# Tuning a minibinder against a GNAT acetyltransferase

The target, a GNAT superfamily N-acetyltransferase from Hyphomicrobiales: MEMGDGRSFRRPSERRHGLGCKLDTAQPLPHPAEMLPVFEILEPTDEERNKVLALLLDFNALHTAHVIDRPHLGIVLKDPNTSEIIGGLYAVDEYNWLFIKYVIVPSALRGKGFGTKLMNEAERIARERAYVGIFLDTFDFQAKPFYLKLGFEQFGELEGDEQTPRRFFLKKVLSGE

The starting minibinder, 76 residues long: SAALVRELRRQLKRELEEKEGFRTRVEVVHEDEDGNVELFVVLENLRAGRIVMLLVPVQRWPDVDAIFDMLVEASR

Predicted starting complex, target first:
Amino acid sequence: MEMGDGRSFRRPSERRHGLGCKLDTAQPLPHPAEMLPVFEILEPTDEERNKVLALLLDFNALHTAHVIDRPHLGIVLKDPNTSEIIGGLYAVDEYNWLFIKYVIVPSALRGKGFGTKLMNEAERIARERAYVGIFLDTFDFQAKPFYLKLGFEQFGELEGDEQTPRRFFLKKVLSGE
Amino acid sequence: SAALVRELRRQLKRELEEKEGFRTRVEVVHEDEDGNVELFVVLENLRAGRIVMLLVPVQRWPDVDAIFDMLVEASR
């Protein structure tokens, strides 16, 4: 069983601010300022993102028994003539659910069953690795009916508007089969 | 086309599965009256944790050895 890793989040660097200038006697604080956290709003580096994630994973590990970290799943569709990757699937272990983060089949190959074959392979691997189930999200302009035909069911939705596409959250439970 | 698929599976088993730690699958997904065959091929590298899938129109390759050589290259 593998621990899920959805995204990398980094902790901002703690900054040692220069409180080297002396403050006047009118200072209102009863406690030294260095006891308070310093907040920074920044575009994070990879290292900062990864640190925040590590702190989260450390906390989660105190609350999750017997988590086996499974490798990330990549299934790539290659063009046999060029060796180019032209589609595929990327998924991760999200606390015993296989989270499909990316899935794409090129439009020229749609209608030939490749989406079904791609998802069937992911499901086979999810069963082999004893995942509870699979979940994903998809936009209303993508392929919700396709996933429904594969036995996925909607468990959530983010409403859209003229500028914001609707998003559906779909799952397929594999435990108990 | 059955003989071609059988020989391709034999080569994949010998050269990728037994020597390189793969699991391979070859499936005929289309065969028409003119003898055109499309193969769906899955190459799972168990050591690297990578899976490559290909659709192979058999008639675009001169023989099974050429298809095999292409699949080995794609598996990298």
């Amino acid at each position: 069983m593998e621990m899920g890793d959805g995204r990398s989040f980094r902790r901002p660097s703690e900054r040692r601010h220069g409180l080297g200038c002396k403050l006047d006697t009118a200072q209102p604080l009863p406690h030294p300022a260095e006891m308070l956290p310093v907040f920074e709003i920044l575009e994070p580096t990879d290292e900062e993102r990864n640190k925040v994630l590590a702190l989260l994973l450390d906390f989660n590990a105190l609350h999750t028994a017997h988590v086996i970290d499974r490798p990330h799943l990549g299934i790539v569709l290659k063009d046999p003539n060029t060796s180019e990757i032209i589609g595929g699937l990327y998924a991760v272990d999200e606390y015993n659910w296989l989270f499909i983060k990316y899935v794409i089949v090129p439009s020229a190959l749609r209608g030939k069953g490749f989406g079904t074959k791609l998802m069937n392979e992911a499901e086979r691997i999810a069963r082999e690795r004893a995942y509870v189930g699979i979940f994903l999200d998809t936009f209303d302009f993508q392929a919700k009916p396709f996933y429904l035909k594969l036995g996925f069911e909607q468990f959530g939705e983010l409403e859209g508007d003229e500028q914001t596409p609707r998003r559906f959250f779909l799952k397929k439970v594999l435990s108990g089969e | 086309s059955a003989a071609l698929v059988r020989e391709l599976r034999r080569q994949l088993k010998r050269e990728l599965e037994e020597k390189e730690g793969f699991r391979t699958r070859v499936e005929v997904v289309h065969e028409d009256e003119d003898g055109n065959v499309e193969l769906f091929v899955v190459l799972e590298n168990l050591r690297a944790g990578r899976i490559v899938m290909l659709l192979v129109p058999v008639q675009r390759w001169p023989d099974v050895d050429a298809i095999f050589d292409m699949l080995v290259e794609a598996s990298r």

The site combines a target strand (Leu73 to Lys78), its flanking loops, and a helical surface bearing Phe114, Ile125 and several charged residues. The binder's third strand pairs with the target strand, backbone to backbone, while its first two strands meet the helical surface.

All structures and binding changes here are computed predictions, not measurements. Each trial makes replacements in the parent, the best binder so far.

## 1. p.Ile51Trp, p.Leu54Val and p.Ala74Asp

Q: Is binding impaired by p.Ile51Trp, p.Leu54Val and p.Ala74Asp together?

A: Yes, it is predicted to be impaired. In the parent, Ile51 rests on target Ile75 and Ile125, Leu54 lies against target Lys78 and Pro80, and Ala74 makes a backbone hydrogen bond to that lysine. The variant cannot be placed reliably. Tryptophan may crowd the strand pairing, but no replacement is tested alone.

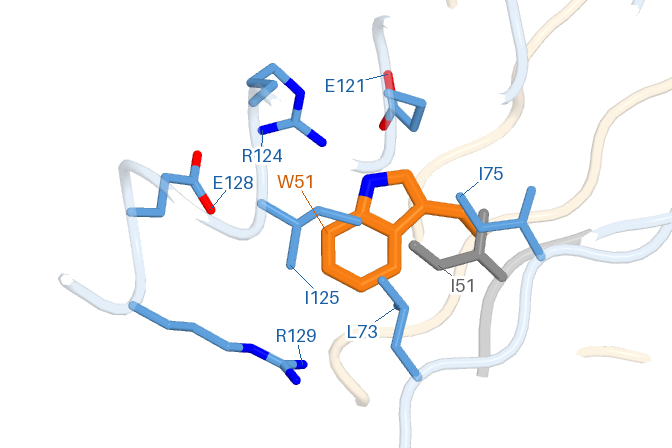
The p.Ile51Trp replacement, old side chain gray and new orange, with target residues including Ile75 and Ile125 in blue. In every panel, a dashed line is a polar contact in that particular model; the description keeps to bonds found in a majority of the models.

## 2. p.Phe40Leu, p.Gly49Ser and p.Trp61Tyr

Q: Say we engineer p.Phe40Leu, p.Gly49Ser and p.Trp61Tyr into the binder. Gain, loss, or no real change?

A: A predicted loss. The parent's Phe40 sits against target Phe114 and Lys117, its Trp61 against target Pro80, and its Gly49 just grazes target His72. Shrinking two aromatic side chains could cost nonpolar contact, though there is no trustworthy model of the new complex to confirm it.

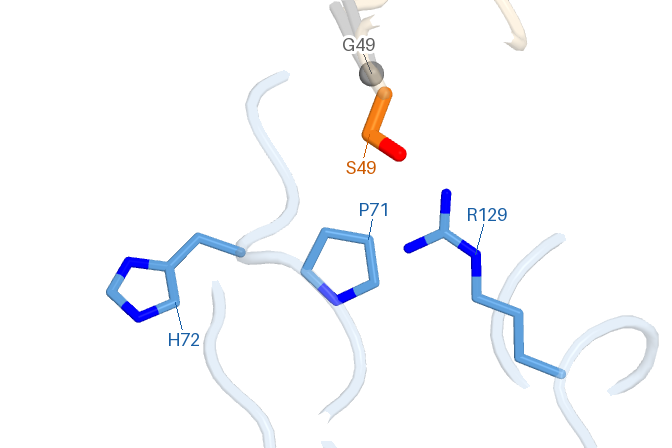
The p.Gly49Ser replacement with target Pro71, His72 and Arg129.

## 3. p.Glu27Leu and p.Ile51Met

Q: In your view, is the variant with p.Glu27Leu and p.Ile51Met a gain or a loss for binding?

A: Seemingly a loss, as computed. Leucine cannot keep the salt bridge from binder Glu27 to target Lys117, and methionine puts a flexible chain where β-branched Ile51 suits the binder's strand. Either could matter, and the variant's placement is uncertain.

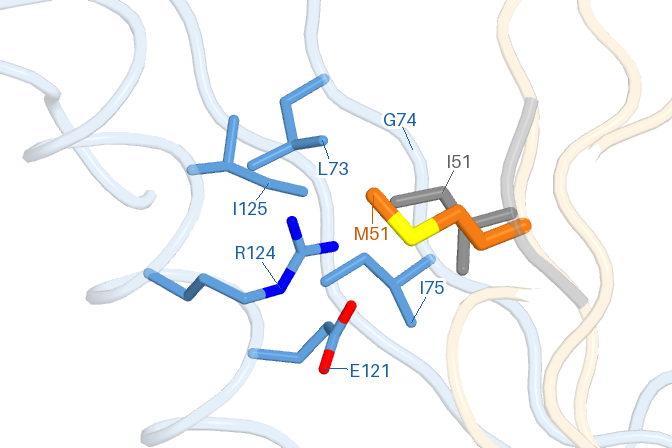
The p.Ile51Met replacement, laid onto the parent's pose, with target Ile75, Glu121 and Ile125.

## 4. p.Arg23Glu and p.Glu44Gln

Q: Would you expect p.Arg23Glu with p.Glu44Gln to help this binder engage the target?

A: No, they are expected to hinder engagement. The parent's Arg23 forms a salt bridge with target Glu128, and its Glu44 with target Arg124. No dependable arrangement emerges for the variant. Giving up both charge pairs plausibly outweighs relieving the repulsion between binder Arg23 and target Arg124.

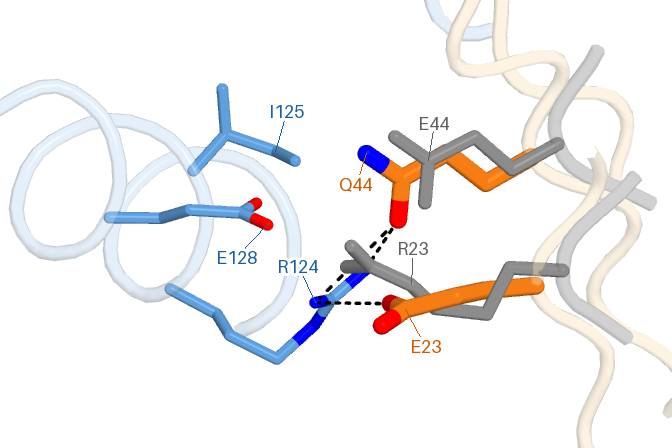
The p.Arg23Glu and p.Glu44Gln replacements with target Arg124, Ile125 and Glu128.

## 5. p.Phe40Glu and p.Pro57Met

Q: Up, down, or flat: binding after p.Phe40Glu and p.Pro57Met?

A: Down, in the prediction. Glutamate is probably a poor substitute for a ring lying on target Phe114, even with target Lys117 nearby. Binder Pro57, which skims target Pro80, changes too, and the new contacts cannot be read with confidence. The starting design remains the parent.

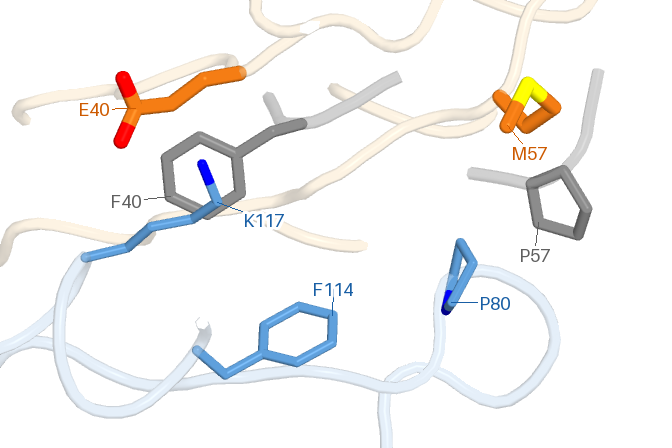
The p.Phe40Glu and p.Pro57Met replacements with target Pro80, Phe114 and Lys117.

## 6. p.Gly49Ser and p.Arg50Leu

Q: Is the variant with p.Gly49Ser and p.Arg50Leu going to bind worse?

A: No, it is predicted to bind far better, and it becomes the parent. Where glycine hardly reaches the target, Ser49 meets target Pro71, hydrogen-bonds to the backbone of target His72, and pairs backbones with target Gly74. Binder Leu50 lies on target Gly74 and Val76, replacing a positive charge close to target Lys78. Binder Met53 loses contact with target Lys117.

Longer strand pairing and less repulsion may both contribute. Serine also appears in the losing trial 2, and neither replacement can take the credit alone.

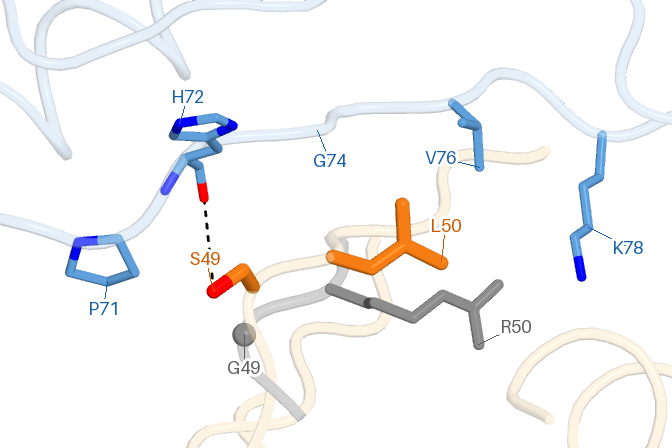
The p.Gly49Ser and p.Arg50Leu replacements with target Pro71, His72, Gly74, Val76 and Lys78.

## 7. p.Val52Tyr

Q: Does p.Val52Tyr impair binding?

A: Yes, modelled binding is impaired. Tyrosine touches target Val76 and Lys78 just as valine does, but binder Leu50 loses its contact with that target valine. The larger ring may displace its neighbour, a cost that a new hydrogen bond from binder Ser49 to target Arg129 apparently fails to cover.

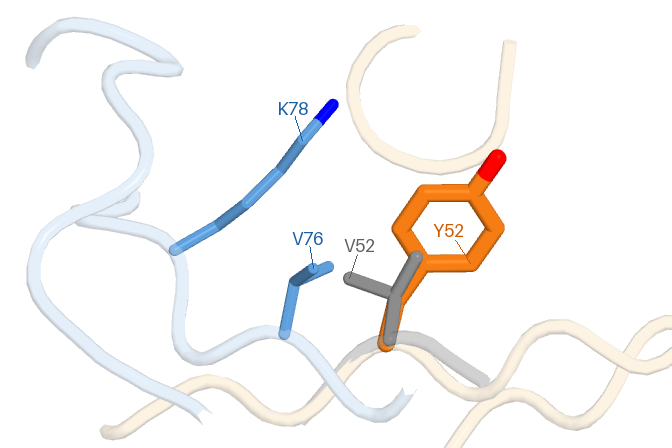
The p.Val52Tyr replacement with target Val76 and Lys78.

## 8. p.Pro57Ala and p.Arg76Tyr

Q: Suppose we build in p.Pro57Ala and p.Arg76Tyr. Gain, loss, or no real change?

A: A large predicted loss. Binder residue 76 only brushes target Lys78, before and after. Binder Ala57 has no stable target contact, and binder Trp61 comes off target Pro80. Several gains fail to compensate: the binder's Val56, Met53 and Ser49 reach target Pro80, Lys117 and Arg129, respectively.

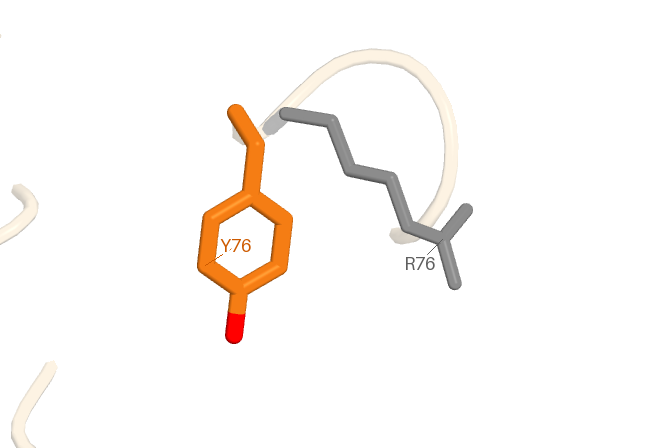
The p.Arg76Tyr replacement, with no target residue near enough to draw.

## 9. p.Pro57Val

Q: Would you call p.Pro57Val a gain or a loss for binding?

A: Seemingly a large loss, by the prediction. Valine gives up proline's light touch on target Pro80, and binder Trp61 again leaves that residue, while binder Met53 regains target Lys117. This trial isolates position 57. Proline's rigid ring may hold the following binder loop in shape, which could also explain trial 8.

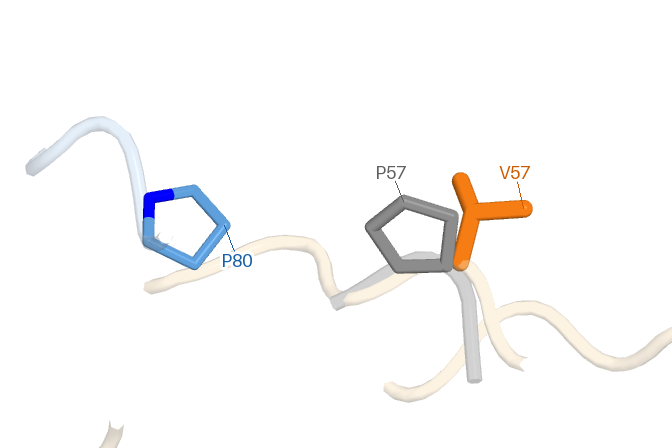
The p.Pro57Val replacement with target Pro80.

## 10. p.Ile51Val

Q: Should p.Ile51Val help the binder engage its target?

A: Yes, it is expected to help, and it is carried forward. Valine keeps the backbone hydrogen bonds to target Gly74 and Val76 and the contact with target Ile75, while letting go of target Glu121 and Ile125. Binder Ser49 gains a hydrogen bond to target Arg129, but losing variants have that too. Perhaps the smaller β-branched side chain lets the strand settle more comfortably.

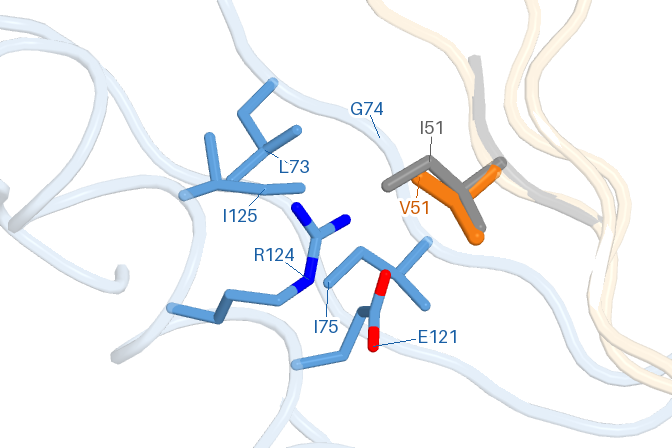
The p.Ile51Val replacement with target Gly74, Ile75, Glu121 and Ile125.

## 11. p.Val52Thr, p.Trp61Tyr and p.Ala74Asn

Q: After p.Val52Thr, p.Trp61Tyr and p.Ala74Asn, is binding up, down, or flat?

A: Up, as computed, and all three enter the parent. Binder Asn74 keeps the backbone hydrogen bond to target Lys78, nestles against target Lys78 and Ser83, and hydrogen-bonds to that serine. Binder Thr52 preserves valine's contacts. Binder Tyr61 only skims target Pro80 and Asn81, and binder Arg76 loses a backbone hydrogen bond to target Lys78.

Asparagine's polar contacts are a tempting explanation, but they are not isolated. Close contact between binder position 61 and target Pro80 appears dispensable here.

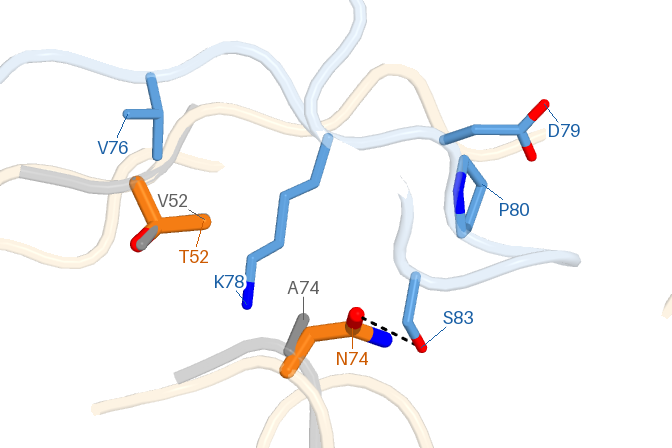
The p.Ala74Asn and p.Val52Thr replacements with target Val76, Lys78, Pro80 and Ser83.

## 12. p.Val51Ile and p.Tyr61Phe

Q: Will the variant with p.Val51Ile and p.Tyr61Phe bind the target worse?

A: Yes, far worse in the prediction. Binder Ile51 keeps the strand pairing but touches target Ile125, whereas this parent's valine touches target Glu121. Binder Phe61, lacking the hydroxyl, grazes only target Asn81. The result agrees with the preference for valine in trial 10, though these small contact changes do not explain its size.

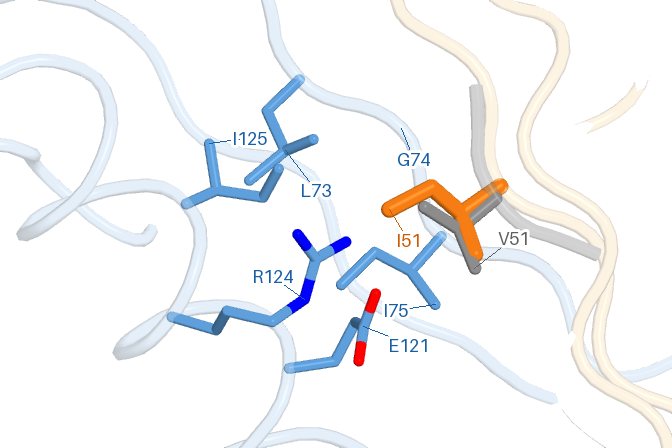
The p.Val51Ile replacement with target Ile75, Glu121 and Ile125.

## 13. p.Arg23Asp, p.Val51Gln and p.Pro57Ile

Q: Is binding impaired by combining p.Arg23Asp, p.Val51Gln and p.Pro57Ile?

A: Yes, predicted binding is greatly impaired. Binder Asp23 loses arginine's salt bridge to target Glu128, and binder Ile57 makes no lasting target contact. New hydrogen bonds, from binder Gln51 to target Glu121 and from binder Tyr61 to target Asn81, do not rescue the variant. Trial 9 makes the missing proline a suspect, but all three replacements may contribute.

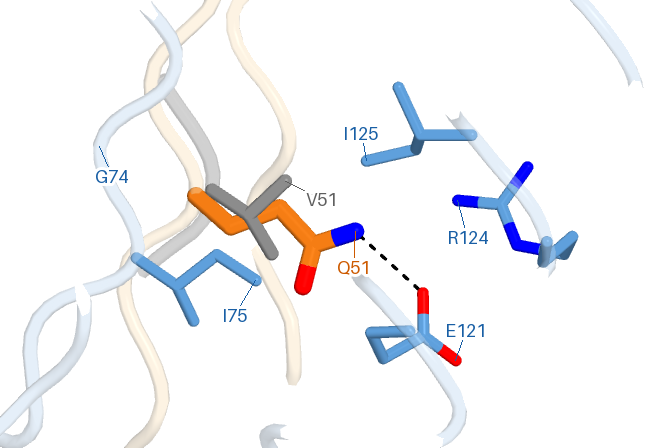
The p.Val51Gln replacement with target Ile75, Glu121 and Ile125.

## 14. p.Leu55Val

Q: Say we introduce p.Leu55Val. Gain, loss, or no real change in binding?

A: A large computed loss. Both side chains touch target Phe114, so the contacts alone give no explanation. Leucine's longer reach may cover the aromatic ring more fully.

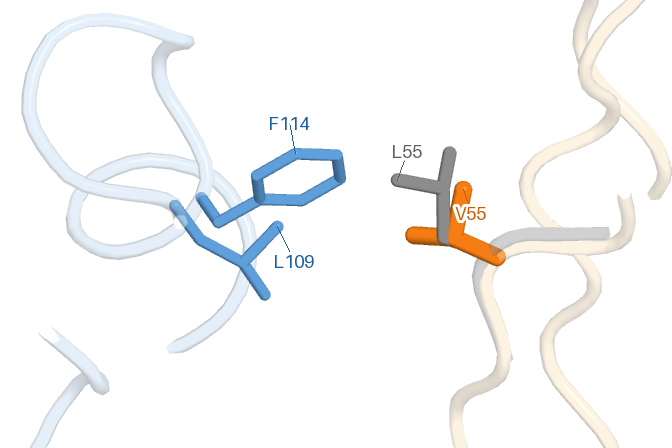
The p.Leu55Val replacement with target Leu109 and Phe114.

## 15. p.Leu50Trp

Q: Do you judge p.Leu50Trp a gain or a loss for binding?

A: Seemingly a large loss, as modelled. Tryptophan lies on target Gly74 and Val76 like leucine, but neighbouring binder Val51 loses contact with target Glu121. As in trial 7, extra bulk on this face of the strand may disturb the fit nearby.

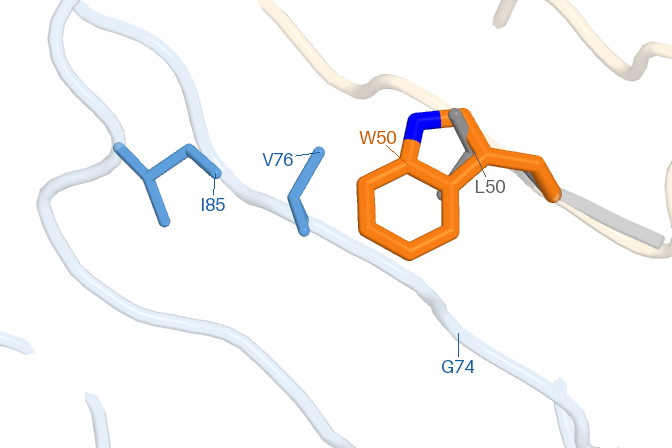
The p.Leu50Trp replacement with target Gly74, Val76 and Ile85.

## 16. p.Glu44Asp

Q: Would you expect p.Glu44Asp to help engagement?

A: No, it is predicted to hinder it. Aspartate retains the salt bridge with target Arg124 and stays near target Glu121, while escaping the like charge of target Glu128. Those contacts do not account for the loss; the shorter side chain may form the bridge with poorer geometry.

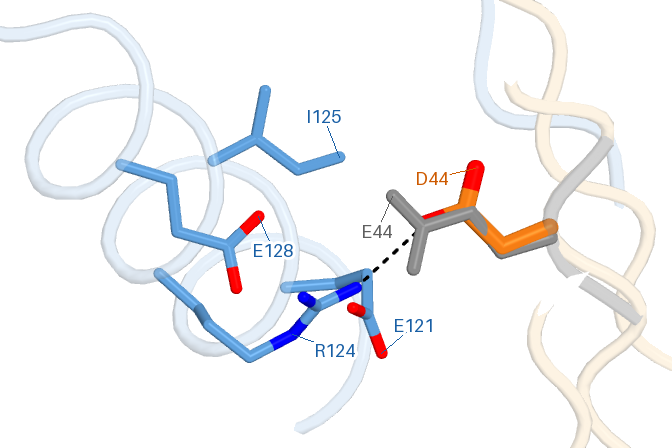
The p.Glu44Asp replacement with target Glu121, Arg124 and Glu128.

## What this target wants

The best design comes from trial 11 and carries p.Gly49Ser, p.Arg50Leu, p.Ile51Val, p.Val52Thr, p.Trp61Tyr and p.Ala74Asn. It is predicted to bind far better than the start, with a confidently modelled interface.

Its sequence: SAALVRELRRQLKRELEEKEGFRTRVEVVHEDEDGNVELFVVLENLRASLVTMLLVPVQRYPDVDAIFDMLVENSR

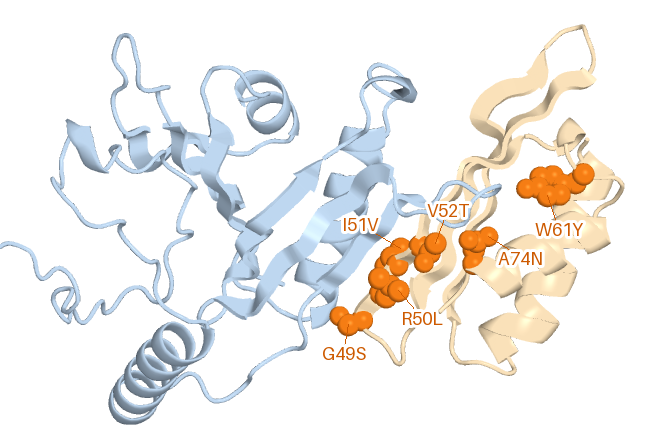
The final complex, target pale blue and binder pale orange, with side chains that differ from the start as orange spheres.

The predictions favor a binder strand paired with target Gly74, Val76 and Lys78 through binder Ser49, Val51 and Met53. Its side chains are best kept moderate in size: serine and leucine together at 49 and 50, valine at 51, and valine or threonine at 52.

Around that strand, the favored design covers target Phe114 with binder Phe40 and Leu55, and target Pro80 with binder Leu54 and Met70. Its Asn74 offers a polar partner to target Ser83. Its Arg23, Arg25, Glu27 and Glu44 form salt bridges with target Glu128, Glu121, Lys117 and Arg124, respectively, though most of these positions are not tested singly.

In the binder, the predictions argue against bulky aromatics at 50 to 52, shorter side chains at 44 and 55, and replacing Pro57, which seems to matter despite hardly touching the target.